Client: How does a nanobody grip helices whose hydrophobic side chains lie among glutamates, lysines and arginine? My target is a TolC family protein from Christiangramia.

The target sequence is MKLKLILLSIFLCFCTDLSSQKKLNRPSGIVGIKSIDSIVAQSFDLYDLLFDYETRIKEGELLCPEDICEVEKIFLNSENIIQEAIAAKVHFKKKNVITRTQATIHLEKAKRAVYYSRTASEKILLAQNVNYE

The starting nanobody is QVQLVESGGGLVRTGGSLRLSCAASGSILSRYSVKWYRQAPGLQREWIATIYTINLTKYASSVEGRFTGSRENEETVYLYLNNLEPEDTAVYYCEVTPWEDVESYWGQGTQVTVSS

The predicted pose of the binder on its target:
């Protein structure tokens, strides 16, 4: 009984989060590890581009084929960045505790942005066949 | 506990065809991109195809035009190998990396042998 209520609450939160207007924010500053800082920058660059497309769609714009091509690039780049982020932990294991903590925080924020970008771009791309009329 | 199982390998003559399968229980194959790799004796594992969850498959140049990836149901992904050459002889592997994990899941591999 309690598990069903918890699952329903989680499901409702997911639905409302899909319509959320809150934009994810880049971490302030950099960690100082080139590979990590590059992953963070790329993750949020893709996220910012996707956020602009989602805003245009919410305002009623129909995406042209050129825009769909760009959304496909966002999807593909998000797939690549996810793989780089998964592999990135080795790059800071030997750093001091402060640096490892900063890298972990920045990387987790980057992962959230890129996972969102991958999921949202996928939905846009799969929906393009539904918009056929 | 994700377990991937490749199958469909075998011995075939030059110019022949095979259909490889990558199977897993649950929805893992429908939720994530599936990659195919191969490893010839004495060589490093080589990426050959990525079958995305959107209607797109990318191929390595060595196999493009001859190999075709397909998602035909939620538990199986296929790789069709056509116009096989002796250089295609290798163990073929499928791989999935779920977004939440730091590790990739691999199958045990299926042997493809192409005779001249």
């Amino acid at each position: 009984m309690k598990l069903k209520l918890i699952l329903l609450s989680i499901f409702l939160c997911f639905c409302t989060d899909l319509s959320s207007q809150k934009k994810l924010n880049r971490p302030s500053g950099i960690v100082g590890i080139k590979s990590i800082d590059s992953i963070v920058a790329q993750s949020f660059d893709l996220y910012d581009l996707l956020f602009d497309y989602e805003t245009r769609i919410k305002e009623g714009e129909l995406l042209c084929p050129e825009d769909i091509c760009e959304v496909e690039k966002i999807f593909l780049n998000s797939e690549n960045i996810i793989q780089e982020a998964i592999a990135a932990k080795v790059h800071f294991k030997k750093k001091n505790v402060i640096t490892r903590t900063q890298a972990t925080i920045h990387l987790e924020k980057a992962k959230r942005a890129v996972y969102y970008s991958r999921t949202a771009s996928e939905k846009i791309l799969l929906a393009q066949n539904v918009n056929y009329e | 506990q994700v377990q991937l199982v490749e199958s469909g390998g075998g011995l075939v003559r030059t110019g022949g065809s095979l259909r490889l399968s990558c199977a897993a229980s649950g929805s893992i194959l429908s939720r994530y991109s599936v990659k195919w790799y191969r490893q010839a004796p004495g060589l490093q594992r080589e990426w050959i195809a990525t079958i995305y969850t959107i209607n797109l498959t990318k191929y390595a140049s060595s196999v493009e035009g001859r190999f075709t990836g397909s998602r035909e149901n939620e538990e199986t992904v296929y790789l069709y190998l056509n116009n096989l050459e002796p250089e295609d002889t290798a163990v073929y592997y499928c791989e999935v990396t779920p977004w939440e994990d730091v590790e990739s899941y691999w199958g045990q591999g299926t042997q493809v042998t192409v005779s001249s």

Consultant: It has to cover the greasy surface without stranding charges away from water or a partner. All structures and outcomes here are computed, so experiments might show something different. Numbering runs sequentially along each chain, not by an antibody scheme.

Client: What does mutating the nanobody's Thr53 to Leu, in CDR2, do?

Consultant: It is predicted to be severely damaging. Thr53 hydrogen-bonds to target Arg118 and Glu122, and the variant has no reliable placement. Leucine lacks a hydroxyl, which probably leaves those charges unsatisfied.

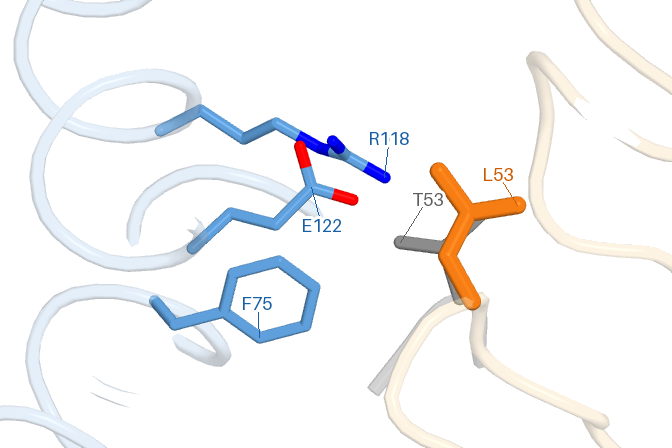
Thr53 to Leu, overlaid on the earlier pose near target Phe75, Arg118 and Glu122, with the old side chain gray, the new orange and target residues blue. The close-ups each come from a single predicted structure, whose polar contacts are dashed; the text counts only contacts that most of the models share.

Client: And Arg31 to Lys in CDR1, with Lys58 to Gly in CDR2?

Consultant: The pair is predicted to be tolerated, without gain, so the working design stays. Either residue at 31 only grazes target Arg118, and glycine gives up just a marginal contact with target Leu76.

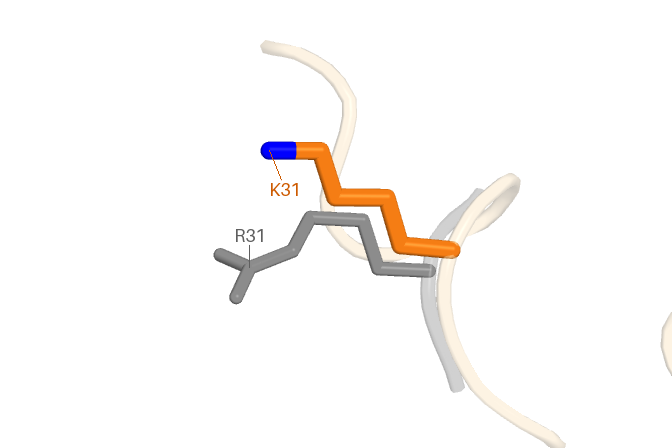
Arg31 to Lys, with no target residue close enough to draw.

Client: What about Thr53 to Ile and Asn55 to Trp, plus Asp101 to Asn and Val102 to Lys in CDR3?

Consultant: That variant comes out far behind in the prediction, with no dependable pose. Asn55 only brushes target Asn129, as Asp101 and Val102 do target Ile86. Losing the Thr53 hydroxyl again is a plausible cause, though the others may contribute.

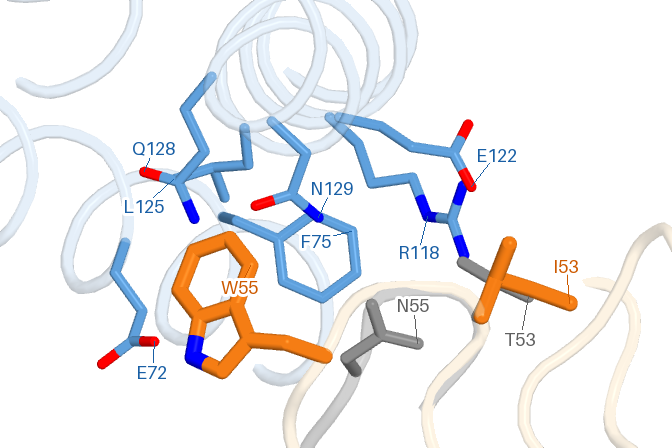
Thr53 to Ile and Asn55 to Trp, overlaid on the earlier pose near target Arg118, Glu122 and Asn129.

Client: Suppose we combine Arg31 to Lys, Ile54 to Phe, Leu56 to Phe and Lys58 to Ser?

Consultant: The calculation strongly disfavors it, and the docking becomes uncertain. In CDR2, Ile54 nestles against target Phe75, Glu122 and Leu125, and Leu56 against Leu76, while 31 and 58 are peripheral. The rings may be too bulky, but neither is isolated.

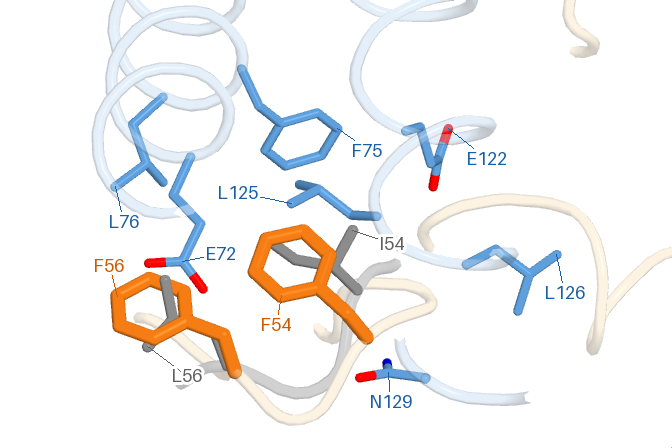
Ile54 to Phe and Leu56 to Phe, near target Phe75, Leu76, Glu122 and Leu125.

Client: How does Leu56 to Lys fare?

Consultant: It is predicted to bind better and becomes the working design. Like leucine, lysine rests against target Leu76. Its carbon chain presumably preserves that packing while its amine complements nearby target Glu72.

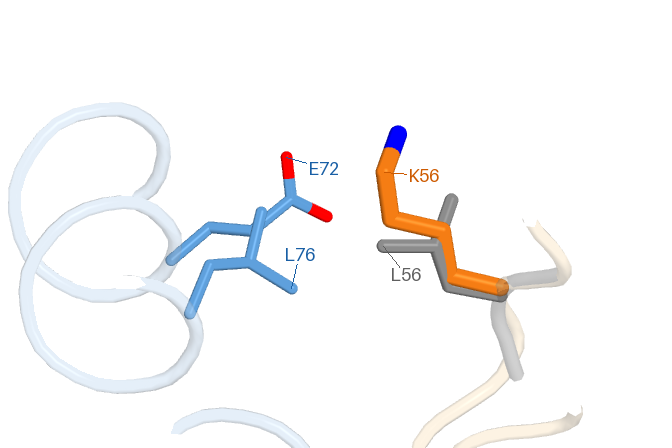
Leu56 to Lys, beside target Glu72 and Leu76.

Client: In CDR3, what of Thr97 to Asn with Trp99 to Phe?

Consultant: Together they are predicted to be very damaging. In the working design, Thr97 skims target Ile86, while Trp99 lies against target Ile82, Tyr115 and Arg118 and makes a backbone hydrogen bond to Tyr115. The variant finds no convincing pose, possibly because a smaller ring anchors this version of the loop less well.

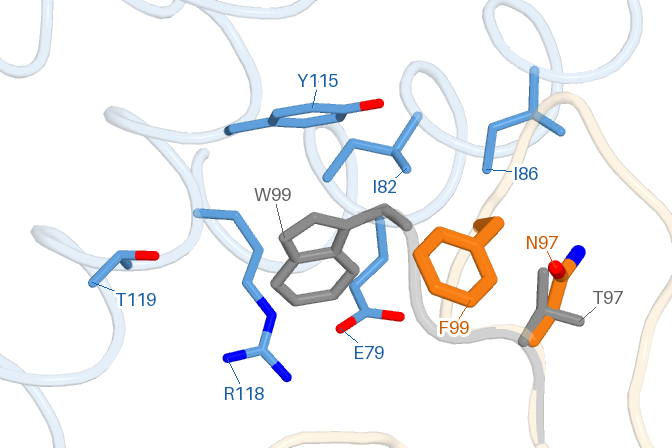
Trp99 to Phe and Thr97 to Asn, overlaid on the earlier pose near target Ile82, Ile86, Tyr115 and Arg118.

Client: And Tyr32 to Ile in CDR1, with Tyr52 to Gln in CDR2?

Consultant: Predicted binding is far worse, with no settled placement. Tyr32 hardly reaches target Arg118, but Tyr52 covers target Phe75, Leu76 and Glu79, so its ring seems the costlier loss.

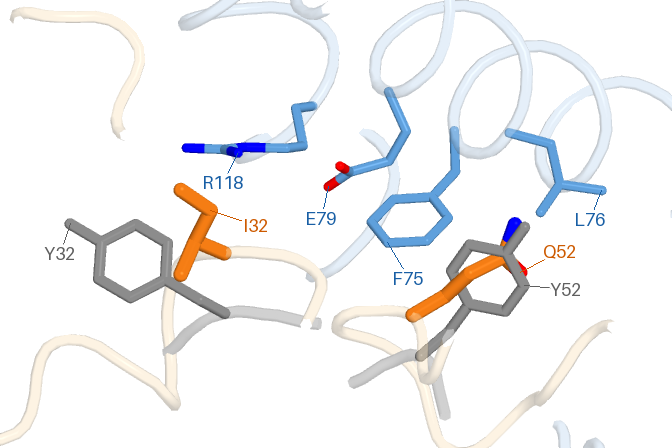
Tyr52 to Gln and Tyr32 to Ile, near target Phe75, Leu76, Glu79 and Arg118.

Client: What happens with Arg31 to Lys, Thr97 to Asn, Trp99 to Phe and Val102 to Leu?

Consultant: This set comes out ahead in the prediction, and all four are carried forward. Lys31 stays marginal, Asn97 now packs against target Ile86, and Phe99 keeps tryptophan's packing partners without the backbone hydrogen bond. Where Val102 leans on target Ile86, Leu102 also reaches Ala85 and Lys111 and makes a backbone hydrogen bond to Lys89. The nanobody's Glu100 gains a backbone hydrogen bond to target Lys111, and its Glu103 a salt bridge to target Lys89.

The mutations at 97 and 99 are damaging as a pair, so context matters. Leu102 may reseat the loop, although Lys31 arrives with it.

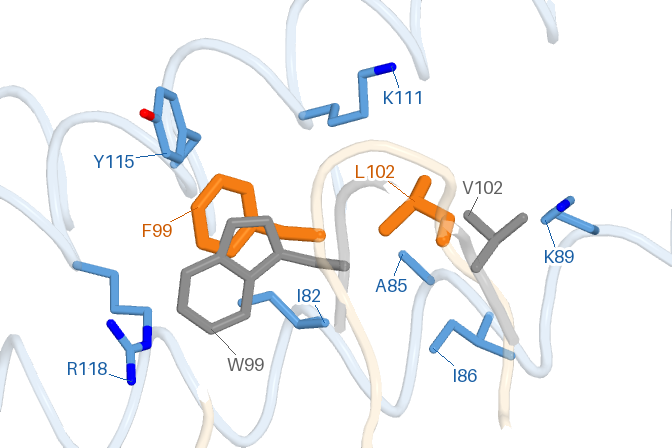
Trp99 to Phe and Val102 to Leu, near target Ile82, Ile86, Lys89, Lys111 and Tyr115.

Client: From there, how about Phe99 to Met and Leu102 to Tyr?

Consultant: They are disfavored by the calculation. Met99 keeps the same neighbors. Tyr102 lies against target Lys111 and hydrogen-bonds to its backbone, but loses target Ala85, Ile86 and Lys89, and the nanobody's Glu100 loses its hydrogen bond. Tyrosine may fit leucine's niche poorly.

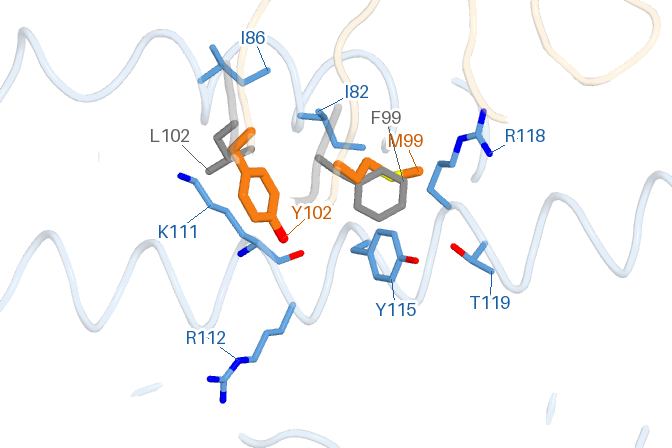
Leu102 to Tyr and Phe99 to Met, near target Ile82, Ile86, Lys111 and Tyr115.

Client: What about Ser33 to Arg, Asn55 to Glu, Lys58 to Leu and Glu103 to Ile?

Consultant: The variant is predicted to bind much worse and cannot be placed reliably. Positions 55 and 58 make only glancing contacts, but Ser33, in CDR1, hydrogen-bonds to target Glu79, and Glu103 pairs with target Lys89. Crowding by arginine and removal of the salt bridge could both matter.

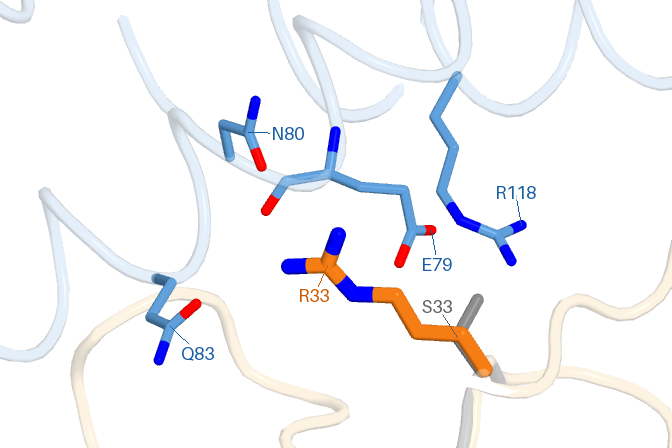
Ser33 to Arg, overlaid on the earlier pose near target Glu79, Gln83 and Arg118.

Client: And Tyr32 to Phe with Asp101 to Tyr?

Consultant: That comes out behind in the prediction. Before and after, these positions merely brush target Arg118 and Lys89, respectively. However, the nanobody's Glu103 loses its salt bridge, suggesting an indirect cost.

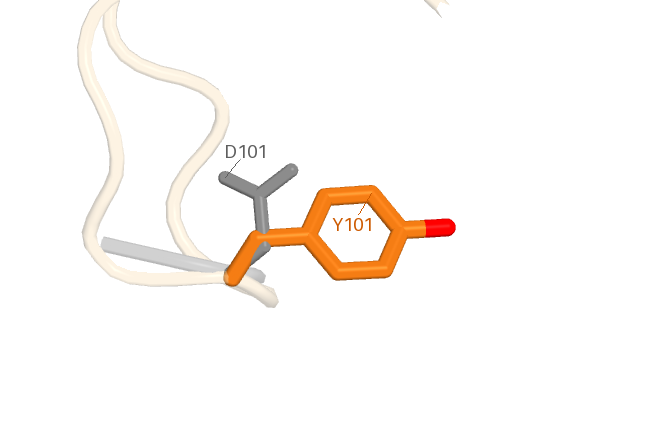
Asp101 to Tyr, with no target residue close enough to draw.

Client: How do Ser33 to Leu and Tyr52 to Asp fare?

Consultant: They are heavily disfavored by the calculation, which yields no trustworthy pose. Both original residues contact target Glu79. Leucine cannot replace serine's hydrogen bond, and aspartate trades an aromatic ring for a charge that probably repels that glutamate.

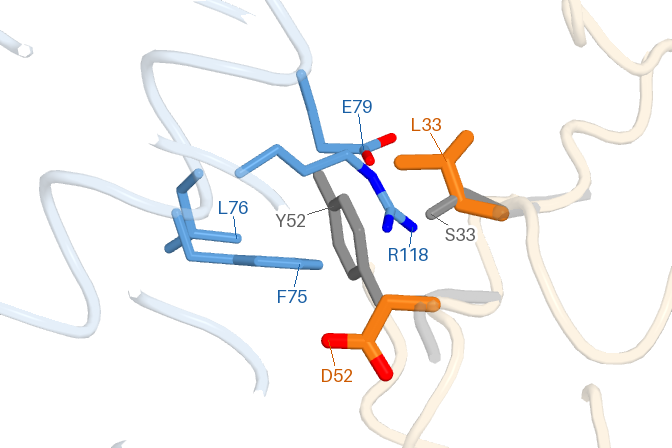
Ser33 to Leu and Tyr52 to Asp, overlaid on the earlier pose near target Phe75, Leu76 and Glu79.

Client: What does Ile54 to Val do alone?

Consultant: It is predicted to be highly damaging, leaving the pose unresolved. Valine is just one carbon smaller, which suggests the space among target Phe75, Glu122 and Leu125 needs filling closely.

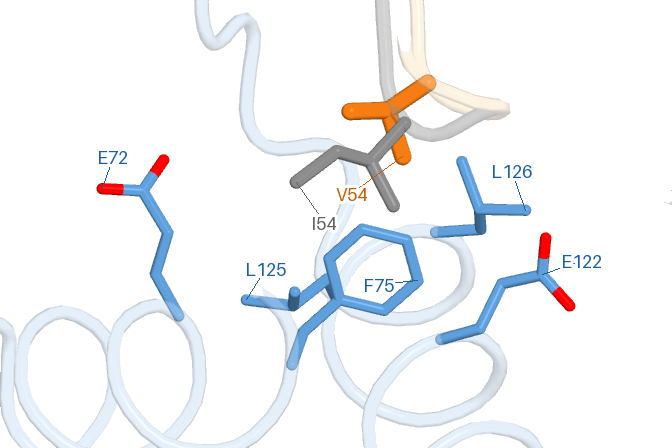
Ile54 to Val, overlaid on the earlier pose near target Phe75, Glu122 and Leu125.

Client: And Tyr52 to Ser?

Consultant: It falls far behind in the prediction, with no credible docking. Serine offers a hydroxyl but presumably cannot span target Phe75, Leu76 and Glu79 as the ring does.

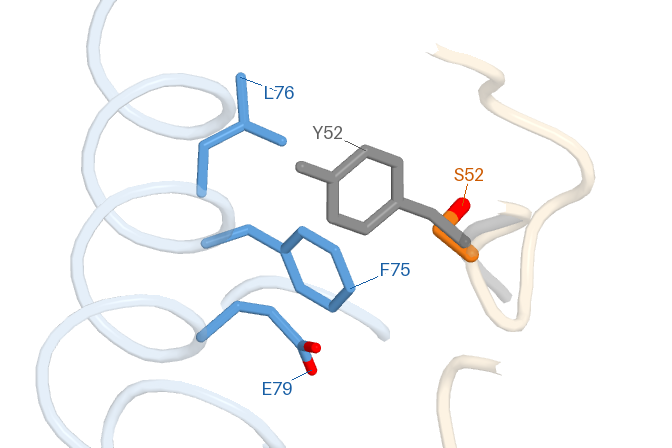
Tyr52 to Ser, overlaid on the earlier pose near target Phe75, Leu76 and Glu79.

Client: What about Ile54 to Leu?

Consultant: It is predicted to bind far worse, again without a clear pose. Leucine matches isoleucine in size but branches differently, so the fit against target Phe75 and Leu125 seems to depend on shape too.

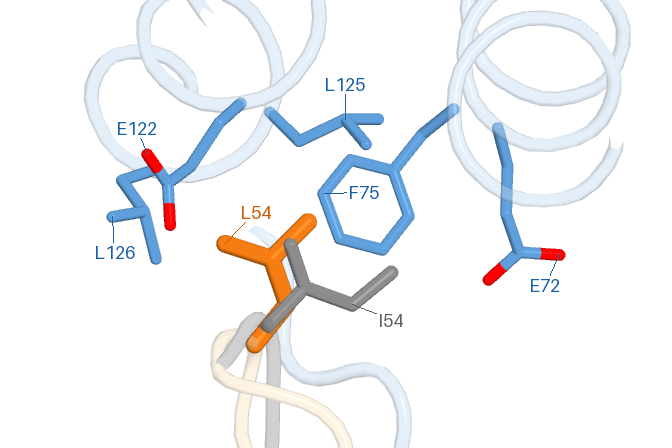
Ile54 to Leu, overlaid on the earlier pose near target Phe75, Glu122 and Leu125.

Client: Suppose we take Lys35 to Tyr in CDR1 and Pro98 to Asp in CDR3?

Consultant: The pair is predicted to be advantageous and joins the working design. Lys35 hydrogen-bonds to target Gln83, whereas Tyr35 lies against it and hydrogen-bonds to target Glu79. Neither residue at 98 makes a lasting contact, and Leu102 slips off target Ala85. Tyrosine offers the visible explanation, but replacing proline could also alter the loop.

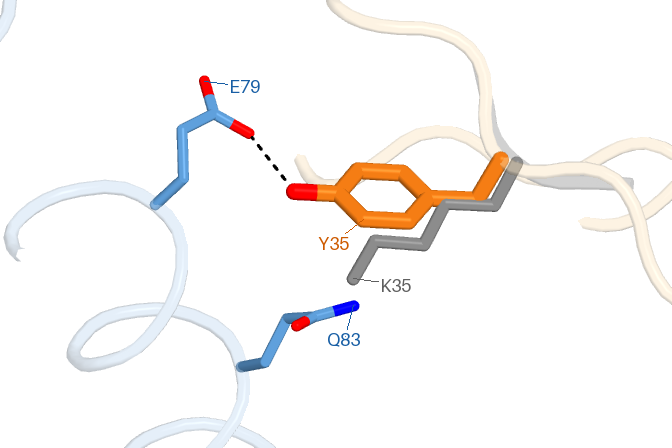
Lys35 to Tyr, beside target Glu79 and Gln83.

Client: How does Tyr52 to Phe compare?

Consultant: It comes out about level in the prediction and is not adopted. Phenylalanine covers target Phe75, Leu76 and Glu79 just as tyrosine does, implying that the ring matters more than the hydroxyl.

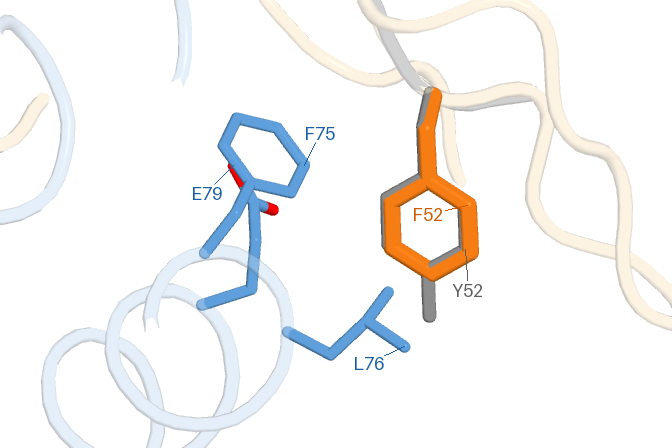
Tyr52 to Phe, against target Phe75, Leu76 and Glu79.

Client: And Ser33 to Gly with Ile54 to Val?

Consultant: The calculation strongly disfavors them and gives no secure placement. Glycine removes the hydroxyl that bonds to target Glu79, but valine at 54 is very damaging alone, so glycine's share is unknown.

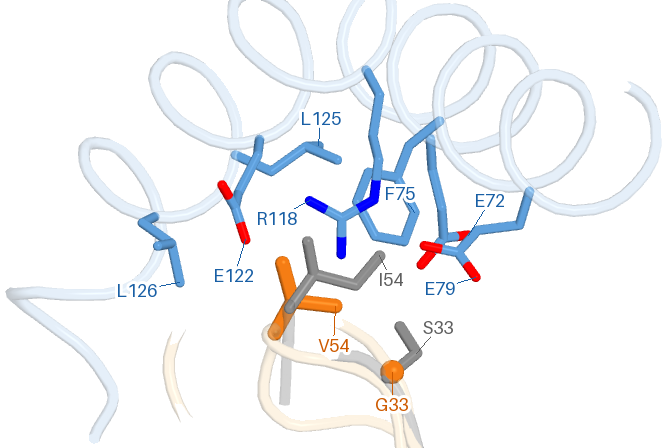
Ile54 to Val and Ser33 to Gly, overlaid on the earlier pose near target Phe75, Glu79 and Leu125.

Client: Which design is best overall?

Consultant: The one carrying Arg31 to Lys, Lys35 to Tyr, Leu56 to Lys, Thr97 to Asn, Pro98 to Asp, Trp99 to Phe and Val102 to Leu. It is predicted to bind far better than the start, with a confidently modelled interface.

Its sequence is QVQLVESGGGLVRTGGSLRLSCAASGSILSKYSVYWYRQAPGLQREWIATIYTINKTKYASSVEGRFTGSRENEETVYLYLNNLEPEDTAVYYCEVNDFEDLESYWGQGTQVTVSS

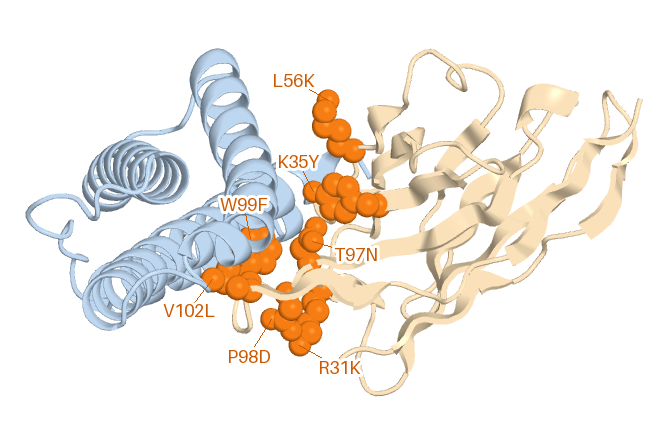
The final complex, with the target pale blue, the nanobody pale orange and side chains that differ from the start as orange spheres.

Client: So what does this target want from a binder?

Consultant: The predictions favor a closely fitted CDR2: an aromatic ring at 52 over target Phe75 and Leu76, threonine at 53 for target Arg118 and Glu122, isoleucine specifically at 54, and lysine at 56 near target Glu72. In CDR1, they favor designs offering hydroxyls at 33 and 35 to target Glu79.

CDR3 is favored as a combination: Asn97 and Leu102 on target Ile86, Phe99 against target Ile82 and Tyr115, the Glu100 backbone bonded to target Lys111, and Glu103 paired with target Lys89.

The predictions argue against purely hydrophobic residues at 53, reshaping 54 or losing the ring at 52. Less certainly, since these mutations come in groups, they discourage bulk at 33, tyrosine at 102 and disturbing the Glu103 salt bridge.